The chemical problem at this site on a bacterial mRNA interferase was how to cover a mixed surface. A strand rich in isoleucine and tyrosine runs beside a helix that presents both greasy and charged side chains, with lysine and aspartate in the surrounding loops. A binder had to bury the nonpolar parts without stranding the polar ones, and here it was a 63-residue helical minibinder.

Target sequence: MVSKEIRQNEIWLVNYEPSRKGELGKTARPSIVVQNNEGCVLLDTITVIPTSTKIEQYDEIYIYLKPTKQNGLNKPSAAICSHLYTISKNNFIKKIGTLNQQEIETITRAITLHLDIDV

Starting binder: MKEEIIKILKKIVKDLLKFIAKETREHAEGEYSDEDSDAFWNGIPELFDIALDIRKIIKELEN

In silico complex, binder last:
């Protein structure tokens, strides 16, 4: 049995906190892996940012991604770059796709701005 | 005076982020040639770089 190999800049379907009754599929969302690859290998958790096709708040940092064959999204989806979640590898359901270089550059800058990191 | 400048700079960053979100949504929902899409996506990081530069100025003024 091959374990899941989760890597930076991949998009995975991730189950966000089904804690209350195993309501798995209802909280699953395409999510972008923003953790470096060394951490992806060594840690039991992966840090991601979620995507959503619906934005309900106004003062967040988000970037809409166009669906492409490479990124595997089915609809225009907002990468919510202000919302970082650390999720157990066990909650990663399947790989959907991978960001292209332009998406990587944009999302990295948005996260840098959100975290106020000097670069 | 310094507090007023910081307030203005923070508003500019917020407005720029709203603009980026709006423009990326419009682009993602539309149909564009590969050339137009490349031009669009080459520009978005530049807008973020402006926002990052303004944030650096805000930090210097707050110190």
């Amino acid at each position: 049995m091959v374990s899941k190999e989760i890597r930076q800049n991949e998009i995975w379907l991730v189950n966000y906190e089904p804690s209350r009754k195993g309501e798995l599929g209802k909280t699953a969302r395409p999510s972008i892996v923003v953790q470096n690859n060394e951490g992806c290998v060594l840690l039991d958790t992966i840090t991601v940012i979620p995507t959503s096709t619906k934005i309900e708040q106004y003062d967040e940092i988000y970037i809409y991604l166009k669906p492409t064959k490479q990124n595997g999204l089915n609809k225009p989806s907002a990468a919510i770059c202000s919302h970082l979640y650390t999720i157990s590898k066990n909650n990663f359901i399947k790989k959907i796709g991978t960001l292209n270089q332009q998406e990587i550059e944009t999302i990295t800058r948005a996260i840098t701005l959100h975290l106020d990191i000097d670069v | 005076m310094k507090e007023e400048i910081i307030k203005i700079l923070k508003k500019i960053v917020k407005d720029l982020l709203k603009f980026i979100a709006k423009e990326t949504r419009e682009h993602a929902e539309g149909e564009y040639s590969d050339e137009d899409s490349d031009a669009f996506w080459n520009g978005i990081p530049e807008l973020f770089d402006i926002a990052l530069d303004i944030r650096k100025i805000i930090k210097e003024l707050e110190n």

The structures and binding outcomes all came from computation, and none was measured.

At the start, the binder's first helix lay along the target strand at Y62, I63 and Y64. Its second helix followed the target from Q102 past T106, R109 and L113 to D116 and D118. Every change was made in the binder, and each mutant was built on and compared with the current lead, initially the starting design.

The first mutant was A21P, at a first-helix alanine that rested against target Y62. It was far inferior by the score. No reliable bound arrangement emerged. Proline lacks the amide hydrogen that a mid-helix position needs, so it probably distorted the helix facing the strand.

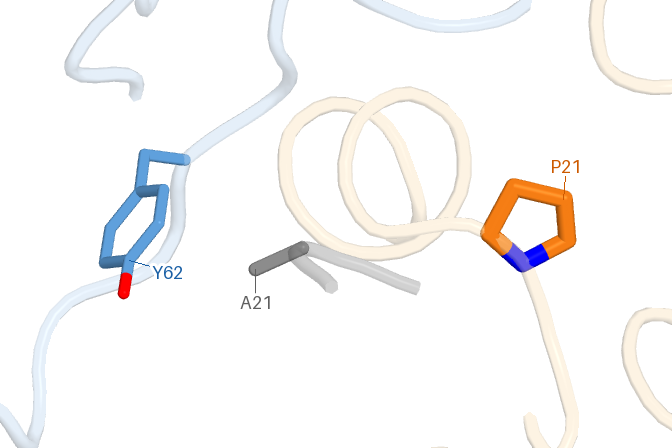
A21P beside target Y62, with the old side chain gray, the new one orange and target residues blue. Dashes in these pictures mark polar contacts in a single prediction; the text follows the consensus of the predictions, so the two can differ.

Next, A21P was paired with T24V. Besides the alanine's contact with target Y62, this involved a threonine that packed against target I63 and Y64 and hydrogen-bonded to the Y64 backbone. The pair was predicted to diminish binding severely. The placement was again uncertain. Valine has no hydroxyl to offer, but proline alone had been so damaging that nothing could be pinned on T24V.

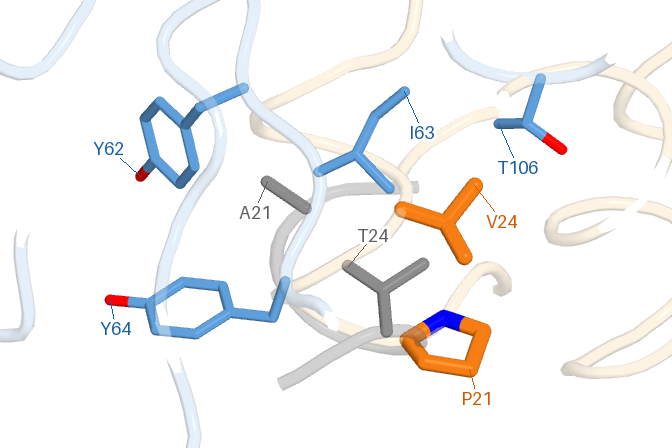
T24V and A21P with target Y62, I63, Y64 and T106.

A28R replaced an alanine near the end of the first helix, nestled among target Y64, K66 and P76. This was predicted to destabilize the complex greatly. The model found no convincing way to seat the binder. A long cation was probably too big for the niche, and the neighboring target lysine may have repelled it.

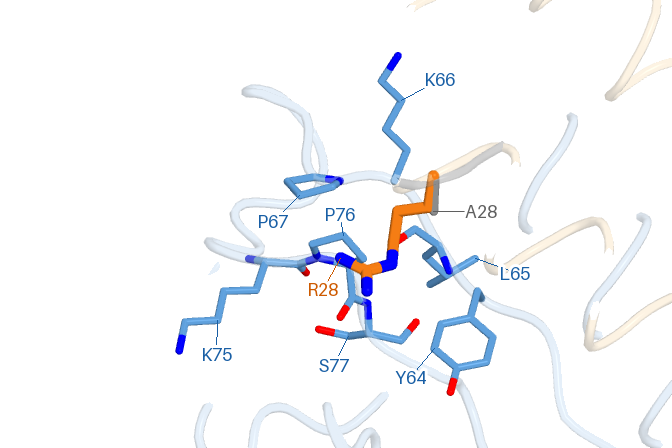
A28R with target Y64, K66, P67 and P76.

On the second helix, D38N altered an aspartate that only grazed target Q102. The score was essentially unchanged, and the lead stayed. The asparagine made hydrogen bonds to Q102, one involving backbone, but such bonds at an exposed edge may do little more than replace bonds to water.

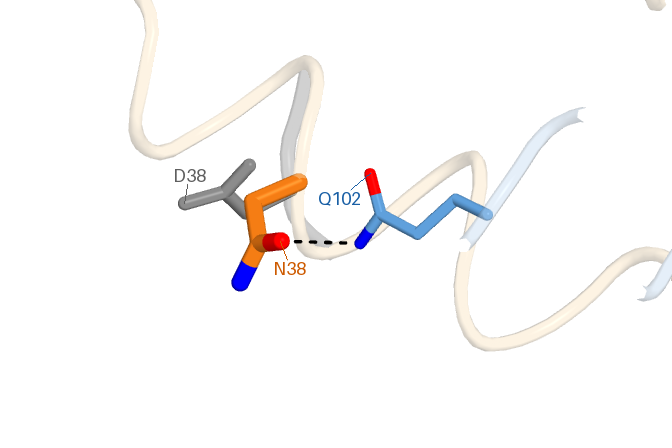
D38N beside target Q102.

D38Y put an aromatic ring in place of the same aspartate at the fringe of target Q102. Predicted binding stayed about level. The tyrosine lay against Q102, with a backbone hydrogen bond as well. Since three quite different side chains served equally, the position seemed to contribute little.

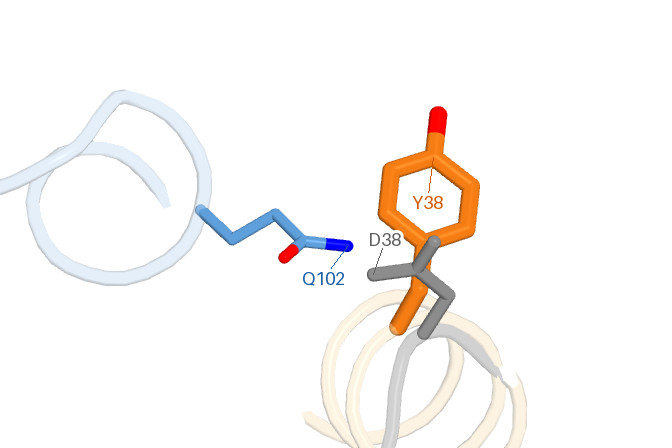
D38Y beside target Q102.

F48Y added a hydroxyl to a central second-helix phenylalanine, which touched target I61, I63, T106, R109, A110 and L113. The mutant was inferior by the score. Tyrosine kept all of those neighbors, so lost contacts were not the explanation. More likely, this largely nonpolar pocket had neither room nor a good partner for the hydroxyl.

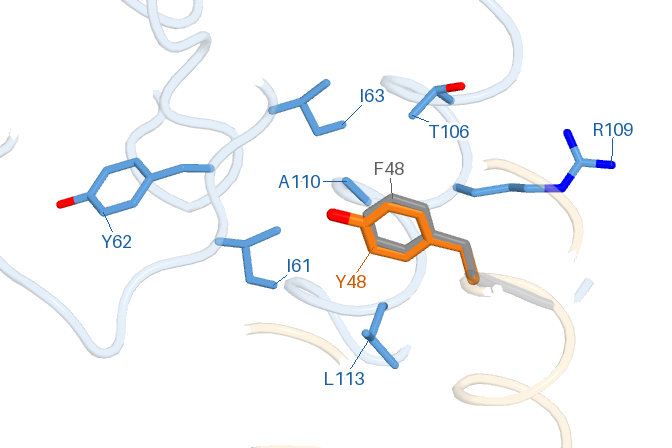
F48Y among target I61, I63, T106, R109, A110 and L113.

A28I and K59L came together. The alanine sat among target Y64, K66 and P76, while the lysine, late in the second helix, formed salt bridges with target D116 and D118. Together they were predicted to diminish binding. The isoleucine reached target I55, S77 and A78 while keeping Y64 and P76, and the first helix shifted, costing binder T24 its bond to the target backbone. The leucine only brushed D116. Either the displacement or the missing charge pairs could have been responsible.

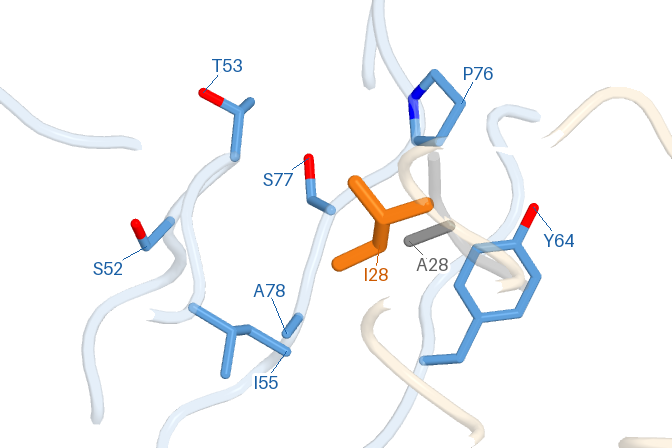
A28I with target I55, Y64, P76, S77 and A78.

With A21F, the alanine against target Y62 became a large aromatic. The change was predicted to destabilize the complex. The binder had no dependable placement, so the reason was uncertain, but a ring probably could not fit where the helix approached the strand so closely.

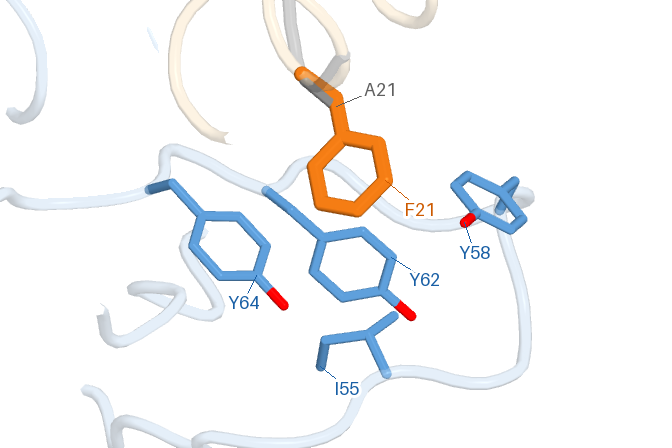
A21F with target I55, Y58, Y62 and Y64.

T24S removed a methyl group from the threonine that lay on target I63 and Y64 and bonded to the Y64 backbone. By the score it was a tie, and the change was not kept. Serine preserved both the packing and the hydrogen bond, suggesting that the methyl was dispensable as long as a small hydroxyl side chain remained.

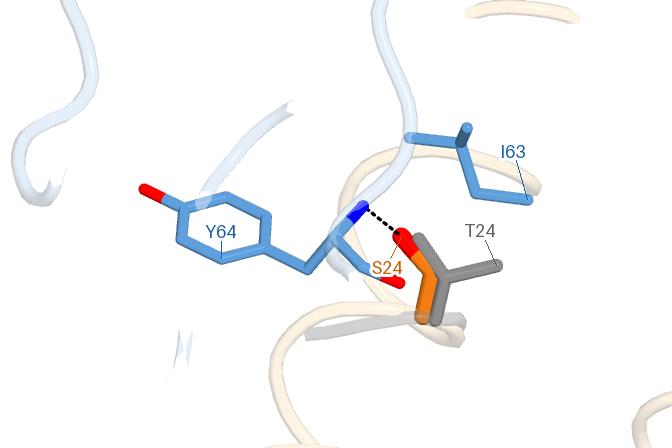
T24S with target I63 and Y64.

R55Q changed a second-helix arginine that leaned on target L113 and hydrogen-bonded to its backbone. This mutant was superior by the score and became the current lead. Glutamine kept both interactions. On the first helix, binder A21 and K22 now met target Y58, and binder R25 bonded to the backbone of target I55. The shorter, neutral donor may have let the whole binder settle more closely.

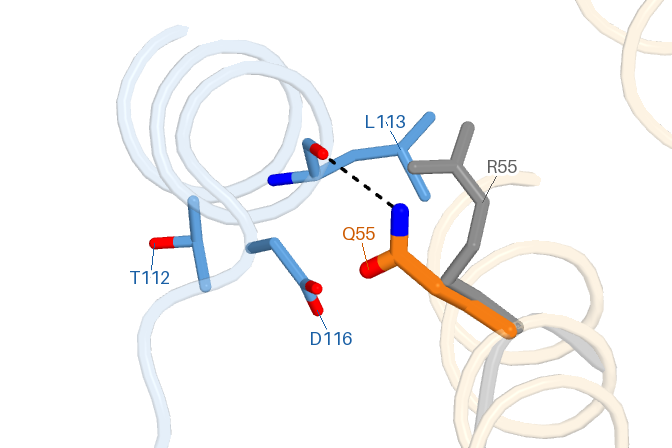
R55Q with target T112, L113 and D116.

F48L returned to the phenylalanine surrounded by target I61, I63, T106, R109, A110 and L113. It was predicted to boost binding and was carried forward alongside R55Q. Yet leucine touched only T106 and R109, and binder W41 slipped off target I63 and T106. The contacts did not explain the gain. Taken with the tyrosine result, it suggested a crowded pocket better suited to a smaller nonpolar group.

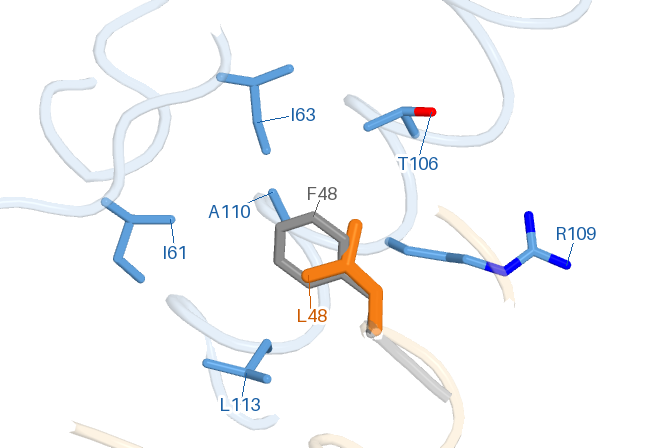
F48L among target I61, I63, T106, R109, A110 and L113.

The next mutant combined E26K, at a first-helix glutamate with no persistent target contact, and P45K, at a second-helix proline lying against target R109. The pair was predicted to stabilize the complex, and both changes joined the current lead. K26 still had no steady partner. K45 stretched across target E105, T106 and R109, forming a salt bridge to E105 and a hydrogen bond to Q102, while binder N42 lost its own bond to Q102. These new interactions, or relief of a proline kink, could have helped, although neither change was tested alone.

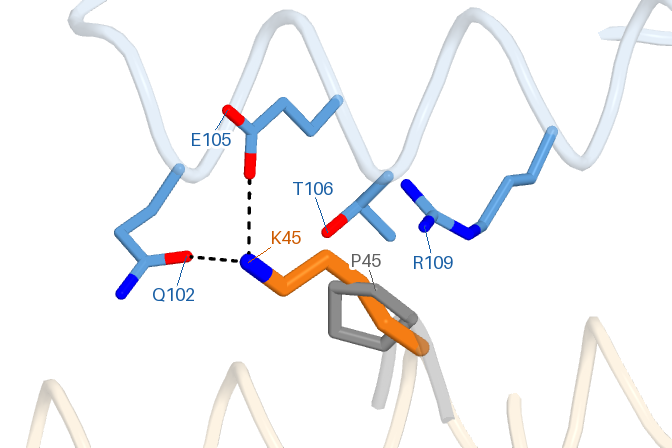
P45K with target Q102, E105, T106 and R109.

I20V shortened a first-helix isoleucine that skimmed target Y62 and I63, and the accompanying W41Y replaced a second-helix tryptophan that, in this lead, covered target I63, Q102 and T106. Predicted binding hardly moved, and neither was kept. The valine just reached I63, and the tyrosine packed only against Q102. A smaller aromatic seemed tolerable, at least in this pairing.

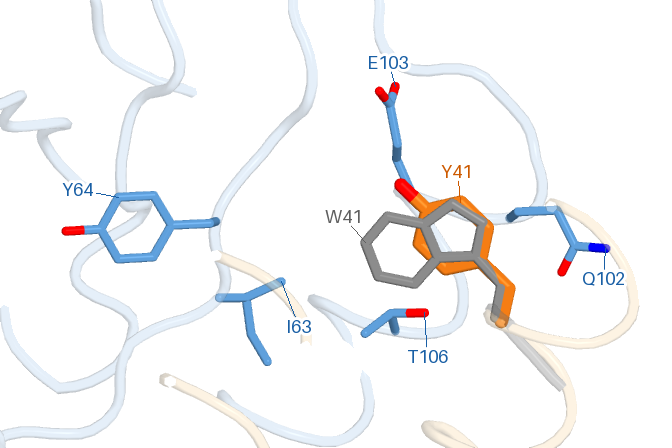
W41Y with target I63, Y64, Q102 and T106.

A51Q lengthened a second-helix alanine in contact with target L113. The result was inferior by the score. Glutamine still touched L113, but binder L17 no longer did, L48 left target T106, and D49 lost its packing on target R109. Binder K45 also sat close to the like charge of R109. The larger polar group probably wedged apart a snug nonpolar junction.

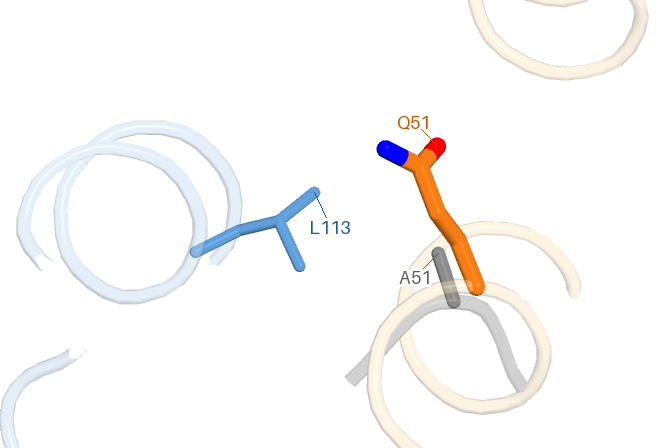
A51Q beside target L113.

A28K was then combined with D49Y. The alanine occupied the niche of target Y64, K66 and P76, and the second-helix aspartate lay against target R109 in a salt bridge. A large drop in binding was predicted. No trustworthy complex was obtained. Lysine may have repeated arginine's problems of size and charge at position 28, but tyrosine also removed an ion pair, so the blame could not be divided.

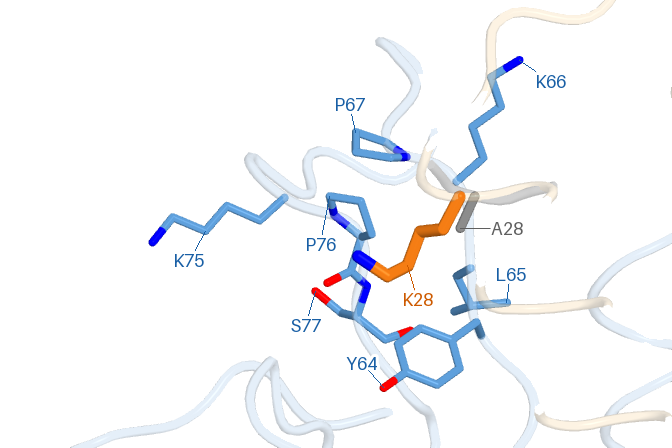
A28K with target Y64, K66, P67 and P76.

K45I and D53T both fell on the second helix. The lysine engaged target Q102, E105, T106 and R109, whereas the aspartate had no lasting target contact. The mutant was level with the current lead by the score and was not adopted. Isoleucine touched only R109, and threonine found no steady partner. Unless D53T compensated, the salt bridge to E105 was not essential, and the earlier gain may have owed more to removing proline or to E26K.

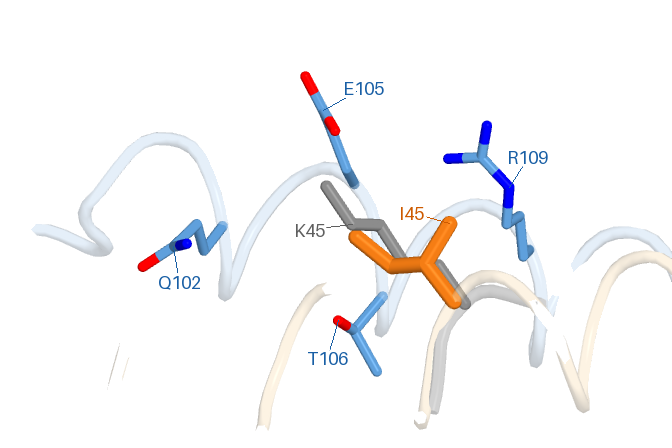
K45I with target Q102, E105, T106 and R109.

H27F exchanged a first-helix histidine that lay against target K66. It had no appreciable effect on predicted binding, so the histidine stayed. Phenylalanine made the same contact, as if either ring could shelter the lysine's aliphatic chain.

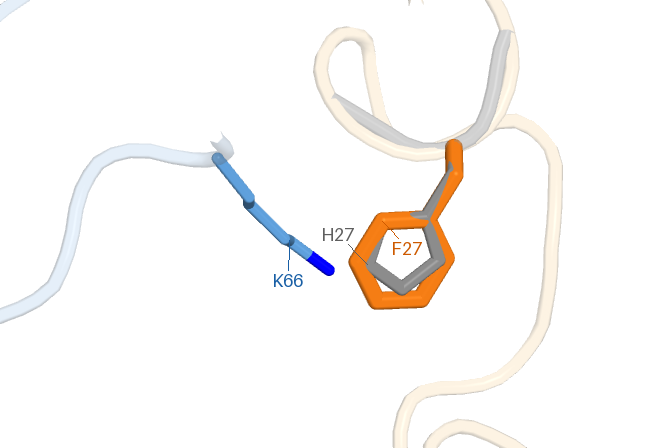
H27F beside target K66.

W41L substituted an aliphatic side chain for the tryptophan spanning target I63, Q102 and T106. It was predicted to destabilize the complex. Leucine retained only Q102. Binder R25 lost hydrogen bonds to target I55 and Y64, and binder D38 lost one to Q102, although binder Y32 gained a backbone bond to target K66. Tyrosine had been reduced to the same single neighbor without a penalty, albeit alongside I20V, so an aromatic ring may have mattered for bracing the binder more than for direct contact.

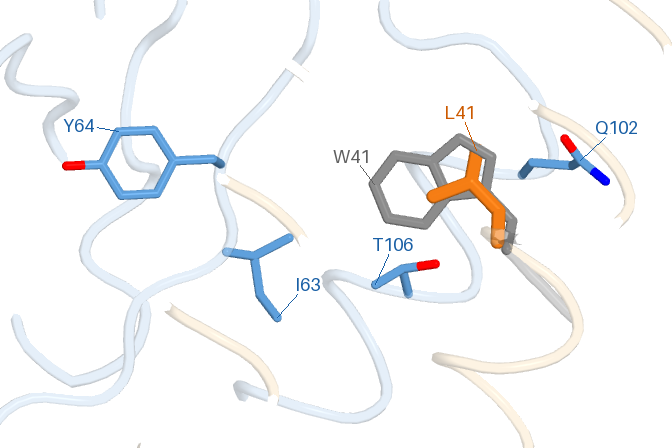
W41L with target I63, Y64, Q102 and T106.

The best design overall carried R55Q, F48L, E26K and P45K. It was far superior to the starting binder by the score, and its interface was modelled with confidence.

Final binder: MKEEIIKILKKIVKDLLKFIAKETRKHAEGEYSDEDSDAFWNGIKELLDIALDIQKIIKELEN

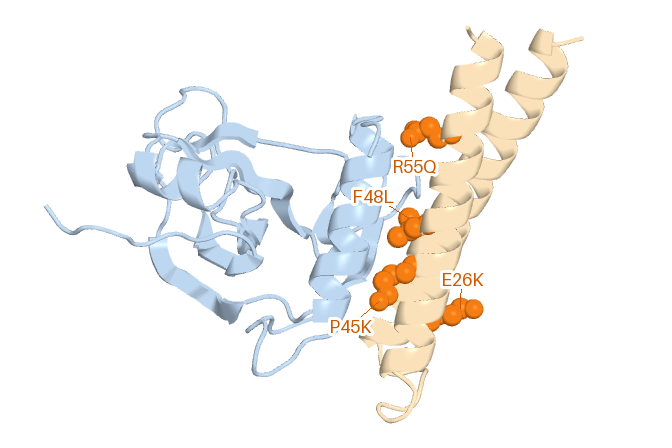
The whole final complex, with the target pale blue, the binder pale orange and the side chains that differ from the start as orange spheres.

The predictions for this target favored a close fit with modest side chains. Along the target strand, that meant alanine at binder positions 21 and 28, and threonine or serine at 24 to bond to the backbone of target Y64. Along the target helix, they favored an aromatic at binder 41, leucine over either ring tried at 48, alanine at 51, and glutamine over arginine at 55 to bond to the backbone of target L113. Binder L17 and L52 completed the packing around L113, and binder D49 paired with target R109, though none of these was tested alone. Binder positions 27 and 38 were permissive, and 45 accepted lysine or, alongside D53T, isoleucine. What the predictions disfavored was proline or bulk at 21, large and especially cationic side chains at 28, leucine at 41, and added polar bulk at 48 or 51. Extra contacts alone were a poor guide to predicted binding.